# Side chain by side chain: a minibinder for a Pandoraea DUF3331 protein

The surface covered by this binder, on a DUF3331 domain-containing protein from Pandoraea, has three parts. An arginine-rich stretch runs into a strand, a loop presents leucine and threonine beside a glutamate, and a helix mixes hydrophobic and charged side chains.

Target sequence: MLDAEPVVCQPVIPYTRRAPIVRVLEISSELTITVSWNDAMGGNYGAQIWRIRKAHHPGVCALTGETIDVGDFVYRPLFGDVPPLNADAMISAEAIRIMREAHSRELEPA

Starting minibinder, 77 residues: DFAALASLFSEEEFAGVDRAELEMFRRVLRSKAERYGVPFDSAGYSDEQIKLMNLYYRQFPGVEGPEEFARFLAAFQ

The predicted pose of the binder on its target:
Amino acid sequence: MLDAEPVVCQPVIPYTRRAPIVRVLEISSELTITVSWNDAMGGNYGAQIWRIRKAHHPGVCALTGETIDVGDFVYRPLFGDVPPLNADAMISAEAIRIMREAHSRELEPA
Amino acid sequence: DFAALASLFSEEEFAGVDRAELEMFRRVLRSKAERYGVPFDSAGYSDEQIKLMNLYYRQFPGVEGPEEFARFLAAFQ
């Protein structure tokens, strides 16, 4: 009567695309930024160092969703021998430049 | 539908957008609007609307071109 069914009987939640929760914690220099990254499938990193480089692949900016072309300046996770799960993630250097300018100015009235 | 769009995102996702990021995204939108020749008044959007626009844009990248961008701007006003 009871058959061994490995299927998990849980409510079916419609699968929606999930962007990671990304925060720029610090813009320490033109070369490096510190990023908080939280994603159910793409890893959880509380304070990740990202380094500027040229994009080697097309993609999208994790902060803005803007298209990134090969050769654009981007920040990417810095890693040694073991790449993080989000090793392919990119943040546009232009977006960071704008944020750096905003941080440099005192709060400006709208 | 704005209510449907807002329901796509949890409170945790909304809490993840800070003021510097909002200012950056307002500038990104202005820059794209200028590039596409589309009217955009950043002051016409509340911080809540800008938060939602940023979250949407990150979730559904590829809003490109003057027509798509104009529709995107109108959908969130």

All structures and binding outcomes here were computed, not measured. Each design was made from the best one so far, called the current lead, and compared with it. The starting sequence was the first lead.

## K32Y

K32, on binder helix 3, had no steady contact with the target. With tyrosine in its place, the binder was predicted to bind far worse. The complex could not be modelled reliably, so contacts do not explain the loss, though lysine's charge may have suited the target's nearby E66.

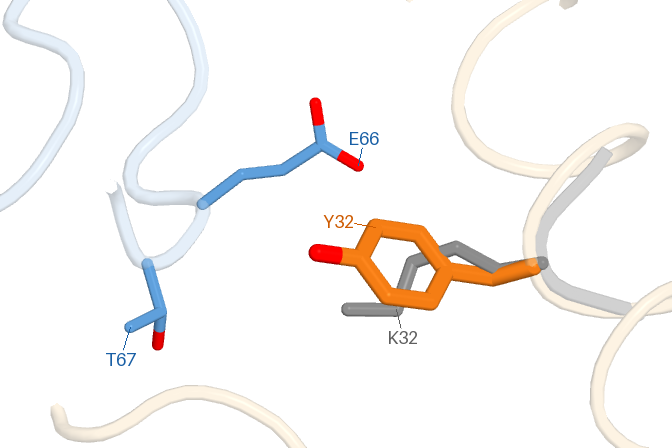
K32Y laid onto the lead's pose, with the old side chain in gray, the new one in orange, and target E66 and T67 in blue. Throughout, dashed lines are the polar contacts of just the one model drawn; only those that persist from model to model count as bonds in the text.

## R58D

R58, on binder helix 4, rested against the target's L63 and T64. The R58D variant was predicted to lose much of its affinity, and its position on the target was uncertain. Aspartate reverses the charge and probably lacked the reach to cover this loop.

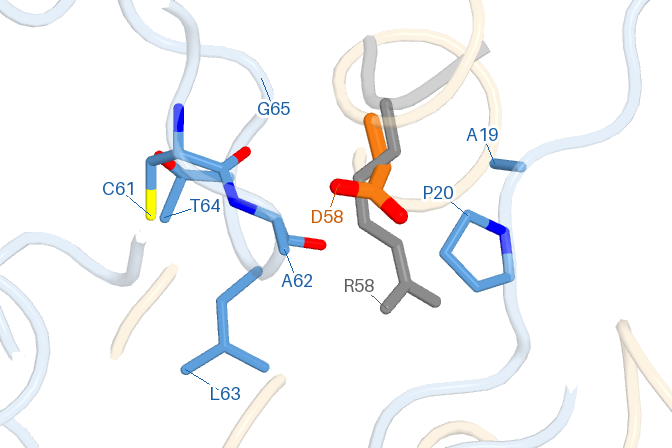
R58D superimposed on the lead's pose, near target P20, A62, L63 and T64.

## V28I

V28, on binder helix 3, touched the target's E66. With isoleucine there, computed binding was far weaker than for the current lead. No dependable binding mode emerged. Isoleucine is only one carbon larger, which suggests there was little room to spare.

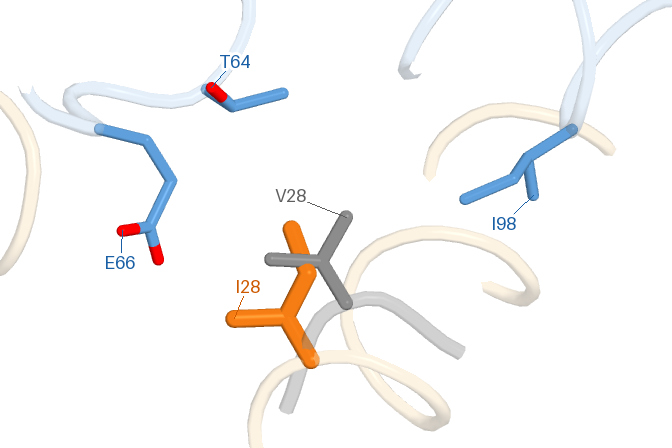
V28I with target T64, E66 and I98.

## Q59Y

Q59, on binder helix 4, hydrogen-bonded to the backbone of target R17 and A19 and lay against R17 and R18. With Q59Y in place, the binder was expected to bind far worse. It could not be placed with confidence. A rigid ring probably could not reproduce the bonding geometry of glutamine's amide.

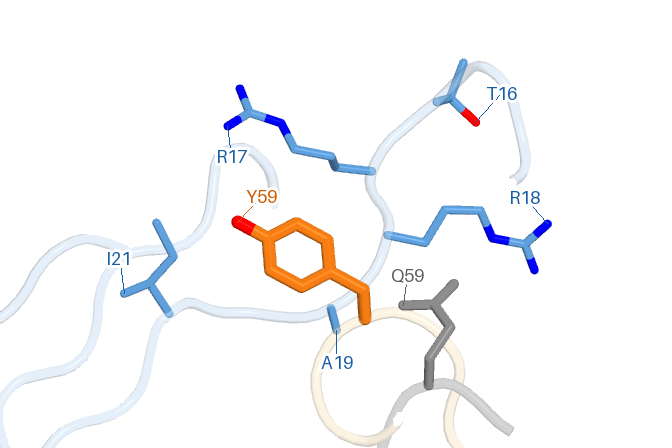
Q59Y beside target R17, R18 and A19.

## E21D

E21, on binder helix 3, only grazed the target's V22, L63 and M99. The E21D variant suffered a large loss of predicted affinity and gave no trustworthy complex. Shortening the side chain may have sacrificed reach while leaving a negative charge in largely hydrophobic surroundings.

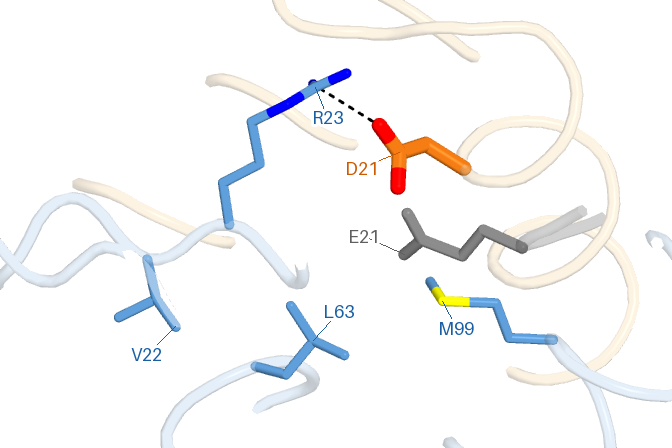
E21D among target V22, R23, L63 and M99.

## Q59D

Aspartate replaced binder Q59, the partner of the target backbone at R17 and A19. Modelled binding was far weaker than for the current lead, and the arrangement of the chains was unresolved. Aspartate is shorter and its charged side chain cannot donate a hydrogen bond, and either difference could have mattered.

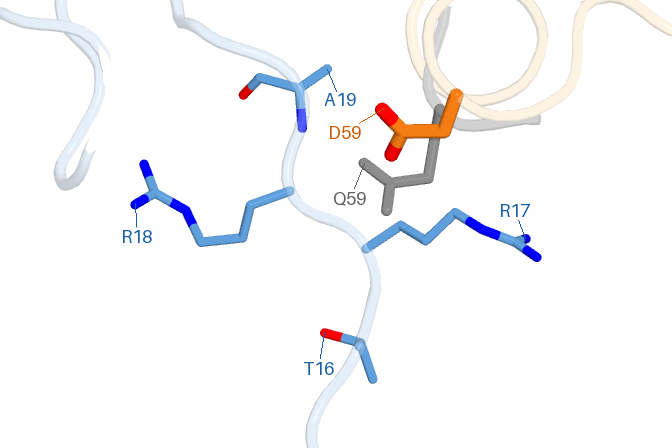
Q59D overlaid on the lead's pose, alongside target T16 through A19.

## V28F

This design put phenylalanine at binder V28, against the target's E66. With the ring in place, the binder was predicted to bind far worse. No reliable complex was obtained. Together with V28I, this suggested a space too tight for anything much larger than valine.

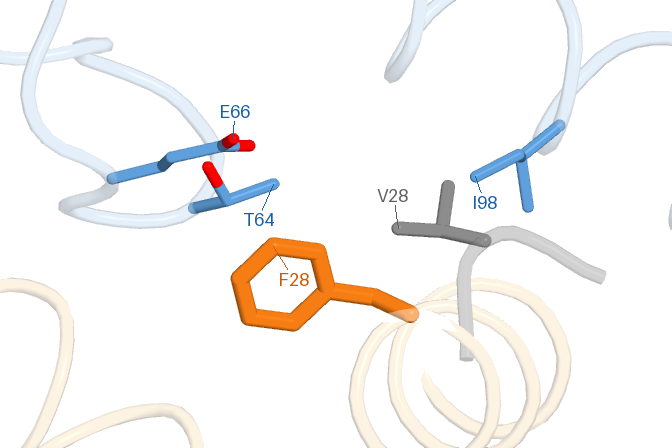
V28F near target T64, E66 and I98.

## E21Q

Binder E21, in marginal contact with target V22, L63 and M99, became its neutral amide counterpart. The E21Q variant was predicted to gain a great deal of affinity and became the current lead.

Q21 hydrogen-bonded to the backbone of target L63, and the binder shifted. Its N54 and R58 gained bonds to the target backbone at L63 and A62 respectively, and its F9 met target I13. Binder A20 left target H103, and binder E23 lost its salt bridge to target R105. Unlike glutamate or aspartate, glutamine can donate a hydrogen bond and is less costly to bury, which plausibly helped the binder settle onto the loop.

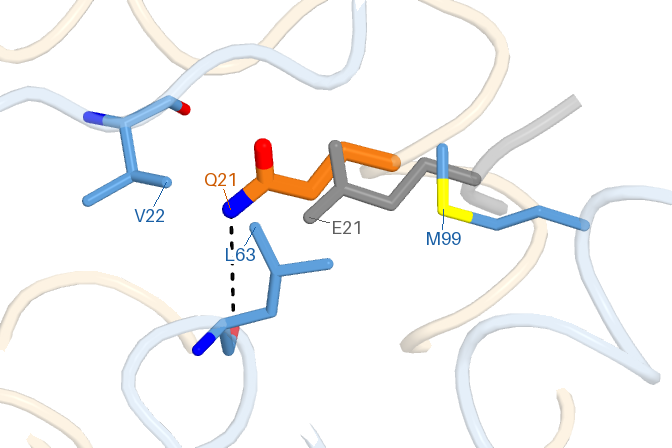
E21Q with target V22, L63 and M99.

## L8S

In the E21Q lead, L8 of binder helix 1 lay against target P11 and I13, and its backbone bonded to target R18. With serine there, predicted binding was far weaker than for the current lead. The backbone bond survived but the packing disappeared, so leucine's hydrophobic bulk was probably the important part.

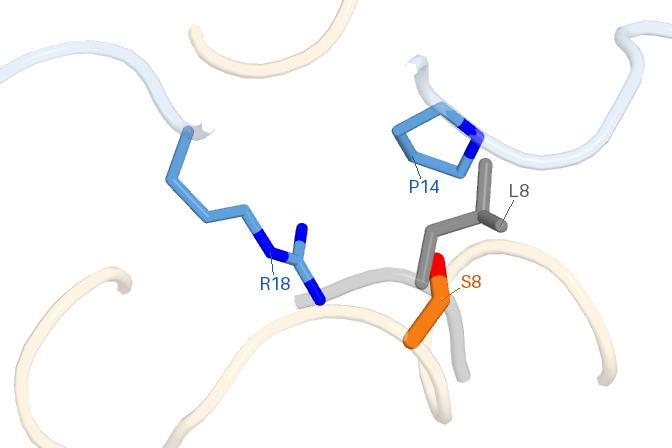
L8S, with the previous binder laid onto the new pose, near target P14 and R18.

## E12Q

E12, on binder helix 2, leaned on the target's I21. With E12Q in place, the binder was expected to bind about as well as before, and the mutation was not kept. Glutamine only brushed I21, suggesting that neither the charge nor close packing here was essential.

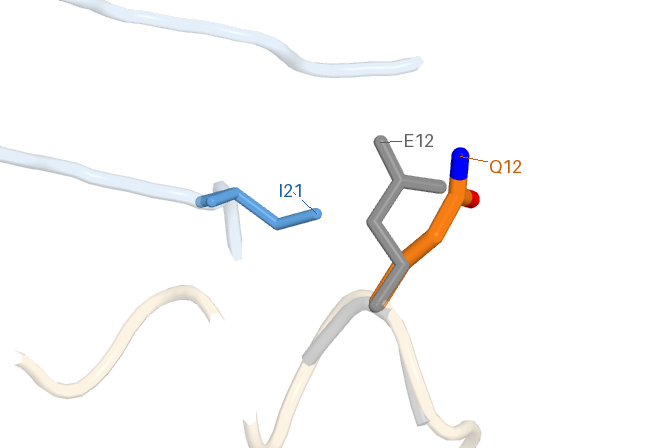
E12Q next to target I21.

## A15W

A15, on binder helix 2, hydrogen-bonded through its backbone to target R23. The A15W variant showed a steep drop in computed affinity. Tryptophan scarcely reached R23. Binder L8 and F9 also lost hold of target I13, and L8 lost its bond to target R18. The large ring may have displaced this end of the binder.

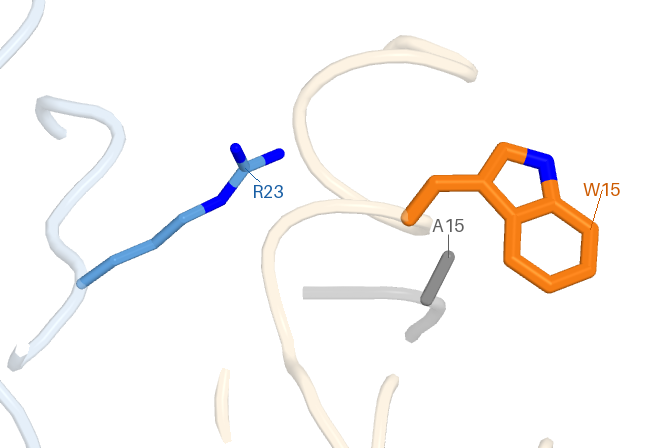
A15W beside target R23.

## E12W

Tryptophan replaced binder E12 at its contact with target I21. Predicted binding was far weaker than for the current lead, with no convincing placement of the binder. Since glutamine was tolerated, bulk was a likelier cause than the missing charge.

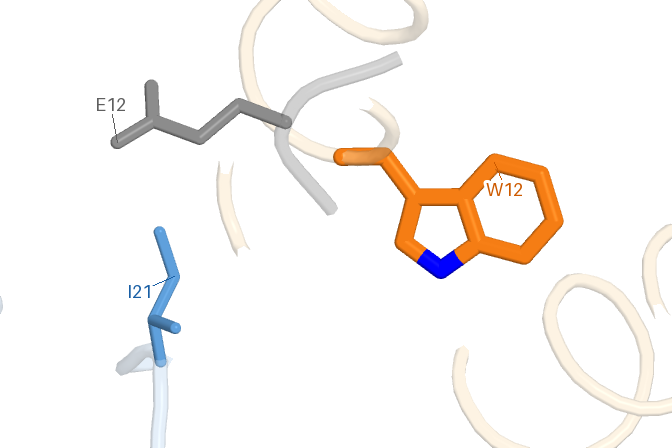
E12W with target I21.

## E13D

E13, on binder helix 2, formed a salt bridge with target R18 and touched target I21. With aspartate in its place, the binder was modelled as binding far worse. The bridge remained, but the I21 contact went, as did others, including the bond from binder R58 to target A62. Glutamate's extra carbon apparently let it pair charges and pack at once.

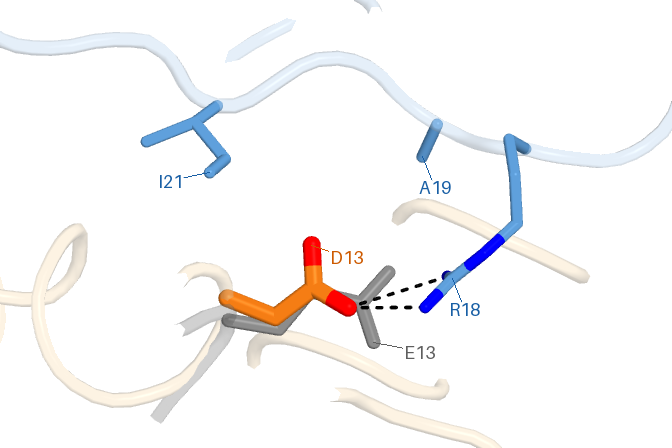
E13D near target R18, A19 and I21.

## F60Y

F60, in a binder loop, sat against the target's I13. The F60Y variant was predicted to lose affinity heavily. Tyrosine still touched I13, although neighbouring binder Q59 no longer did, and binder A20 gained contact with target H103. These modest changes do not readily explain so large a loss.

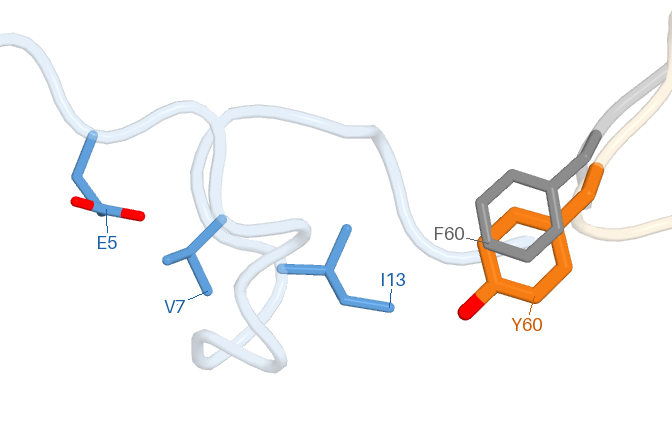
F60Y with target E5, V7 and I13.

## Q59E

In the current lead, binder Q59 contacted target I13 and R18 and bonded to the target backbone at R17 and A19. With glutamate there, computed binding was far weaker.

E59 instead touched target R17 and bonded to the backbone of R18. Binder E13 switched its salt bridge from target R18 to R17, and binder L8 and F9 lost contacts. Glutamate has nearly glutamine's shape, so alongside Q59Y and Q59D this pointed to a need for a neutral amide of the right length.

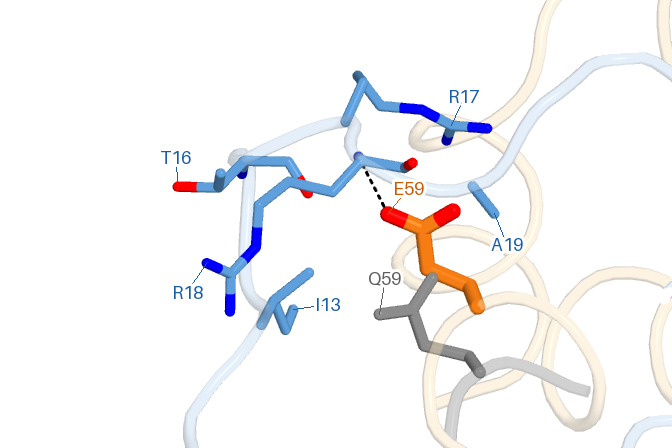
Q59E among target I13, R17, R18 and A19.

## Y57H

Y57, on binder helix 4, rested on the target's G65. With Y57H in place, the binder was predicted to bind better, and this design, which retained E21Q, became the current lead. Histidine kept the G65 contact, bonded to the backbone of target T64, and both packed against and hydrogen-bonded to target E66. Its compact ring probably placed its nitrogens within reach of polar groups that tyrosine's hydroxyl missed.

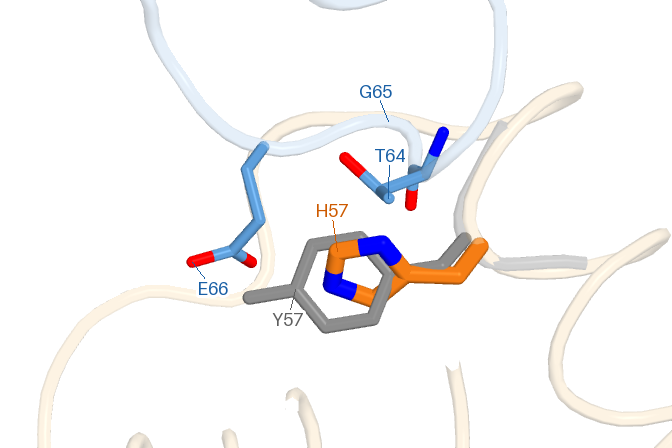
Y57H beside target T64, G65 and E66.

## R58Q

In the E21Q/Y57H lead, binder R58 bonded to the backbone of target P20 and A62 and lay across target L63 and T64. The R58Q variant was expected to lose affinity.

Glutamine bonded to the target backbone at A62 and L63 but gave up the packing and the link to P20. Elsewhere, some contacts were gained while others at target I13 and R18 were lost. Arginine seemed able to span two target segments in a way that shorter side chains could not.

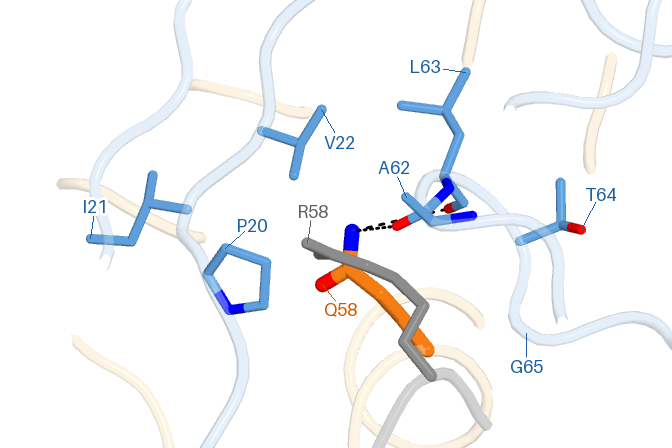
R58Q with target P20, A62, L63 and T64.

## D18M

D18, in a binder loop, formed a salt bridge with target R23. With methionine there, predicted binding was far weaker than for the current lead. The complex was too uncertain to interpret, but removing the arginine's negative partner was a likely cause.

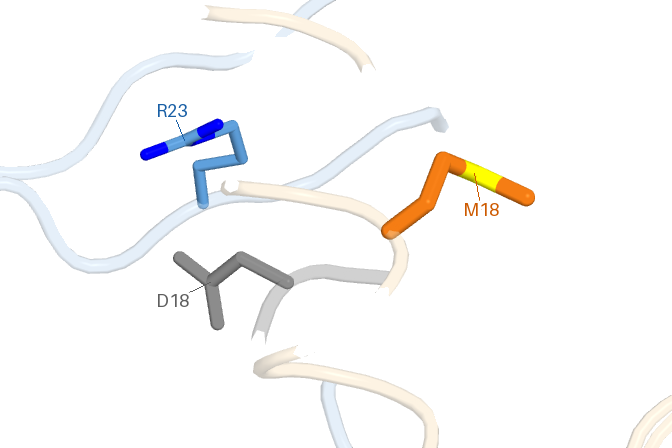
D18M placed on the lead's pose, next to target R23.

## M24F

M24, on binder helix 3, nestled between the target's loop (L63, T64) and helix (A95, I98, M99). With M24F in place, the binder was predicted to bind far worse. Phenylalanine touched the same residues, but binder F25 lost target T64 and binder E13 lost target I21. The stiff ring may have propped the interface open where flexible methionine could adapt.

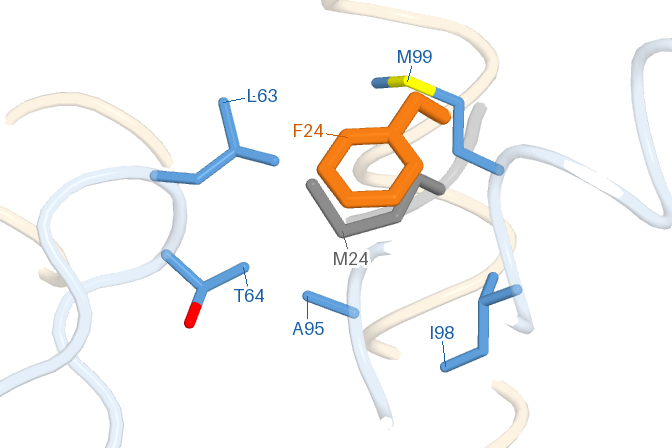
M24F among target L63, T64, A95, I98 and M99.

## The best design: E21Q/Y57H

E21Q/Y57H ranked highest in the series. Its interface was modelled with confidence, and its predicted binding was far better than that of the starting design.

Final sequence: DFAALASLFSEEEFAGVDRAQLEMFRRVLRSKAERYGVPFDSAGYSDEQIKLMNLYHRQFPGVEGPEEFARFLAAFQ

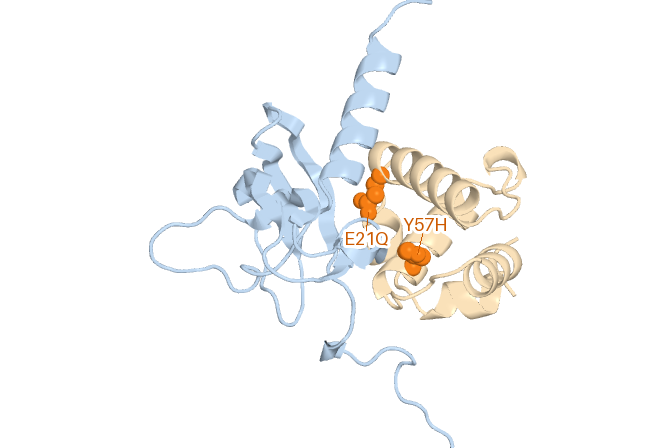
The whole final complex, with the target in pale blue, the binder in pale orange, and binder Q21 and H57 as orange spheres.

## What this target wants from a binder

The predictions favored hydrogen bonds to the target's backbone. On the binder, that meant glutamine at 21 for target L63, histidine at 57 for target T64, a long arginine at 58 for target P20 and A62, and glutamine at 59 for target R17 and A19.

Around these, they favored closely fitted hydrophobic side chains: flexible M24 between the target's loop and helix, small V28 by target E66, and L8 and F60 on target I13. The binder's acidic E13 and D18 paired with target R18 and R23, while its K32 and R35 paired with target E66 in the final model.

The predictions argued against acids at binder positions 21, 58 and 59, shorter side chains at 8, 13 and 58, and added bulk at 12, 15, 24, 28 and 60. Trading the charge at 18 or 32 for a more hydrophobic side chain also fared poorly. Even conservative swaps deserved care, since a single carbon or hydroxyl could greatly change predicted binding.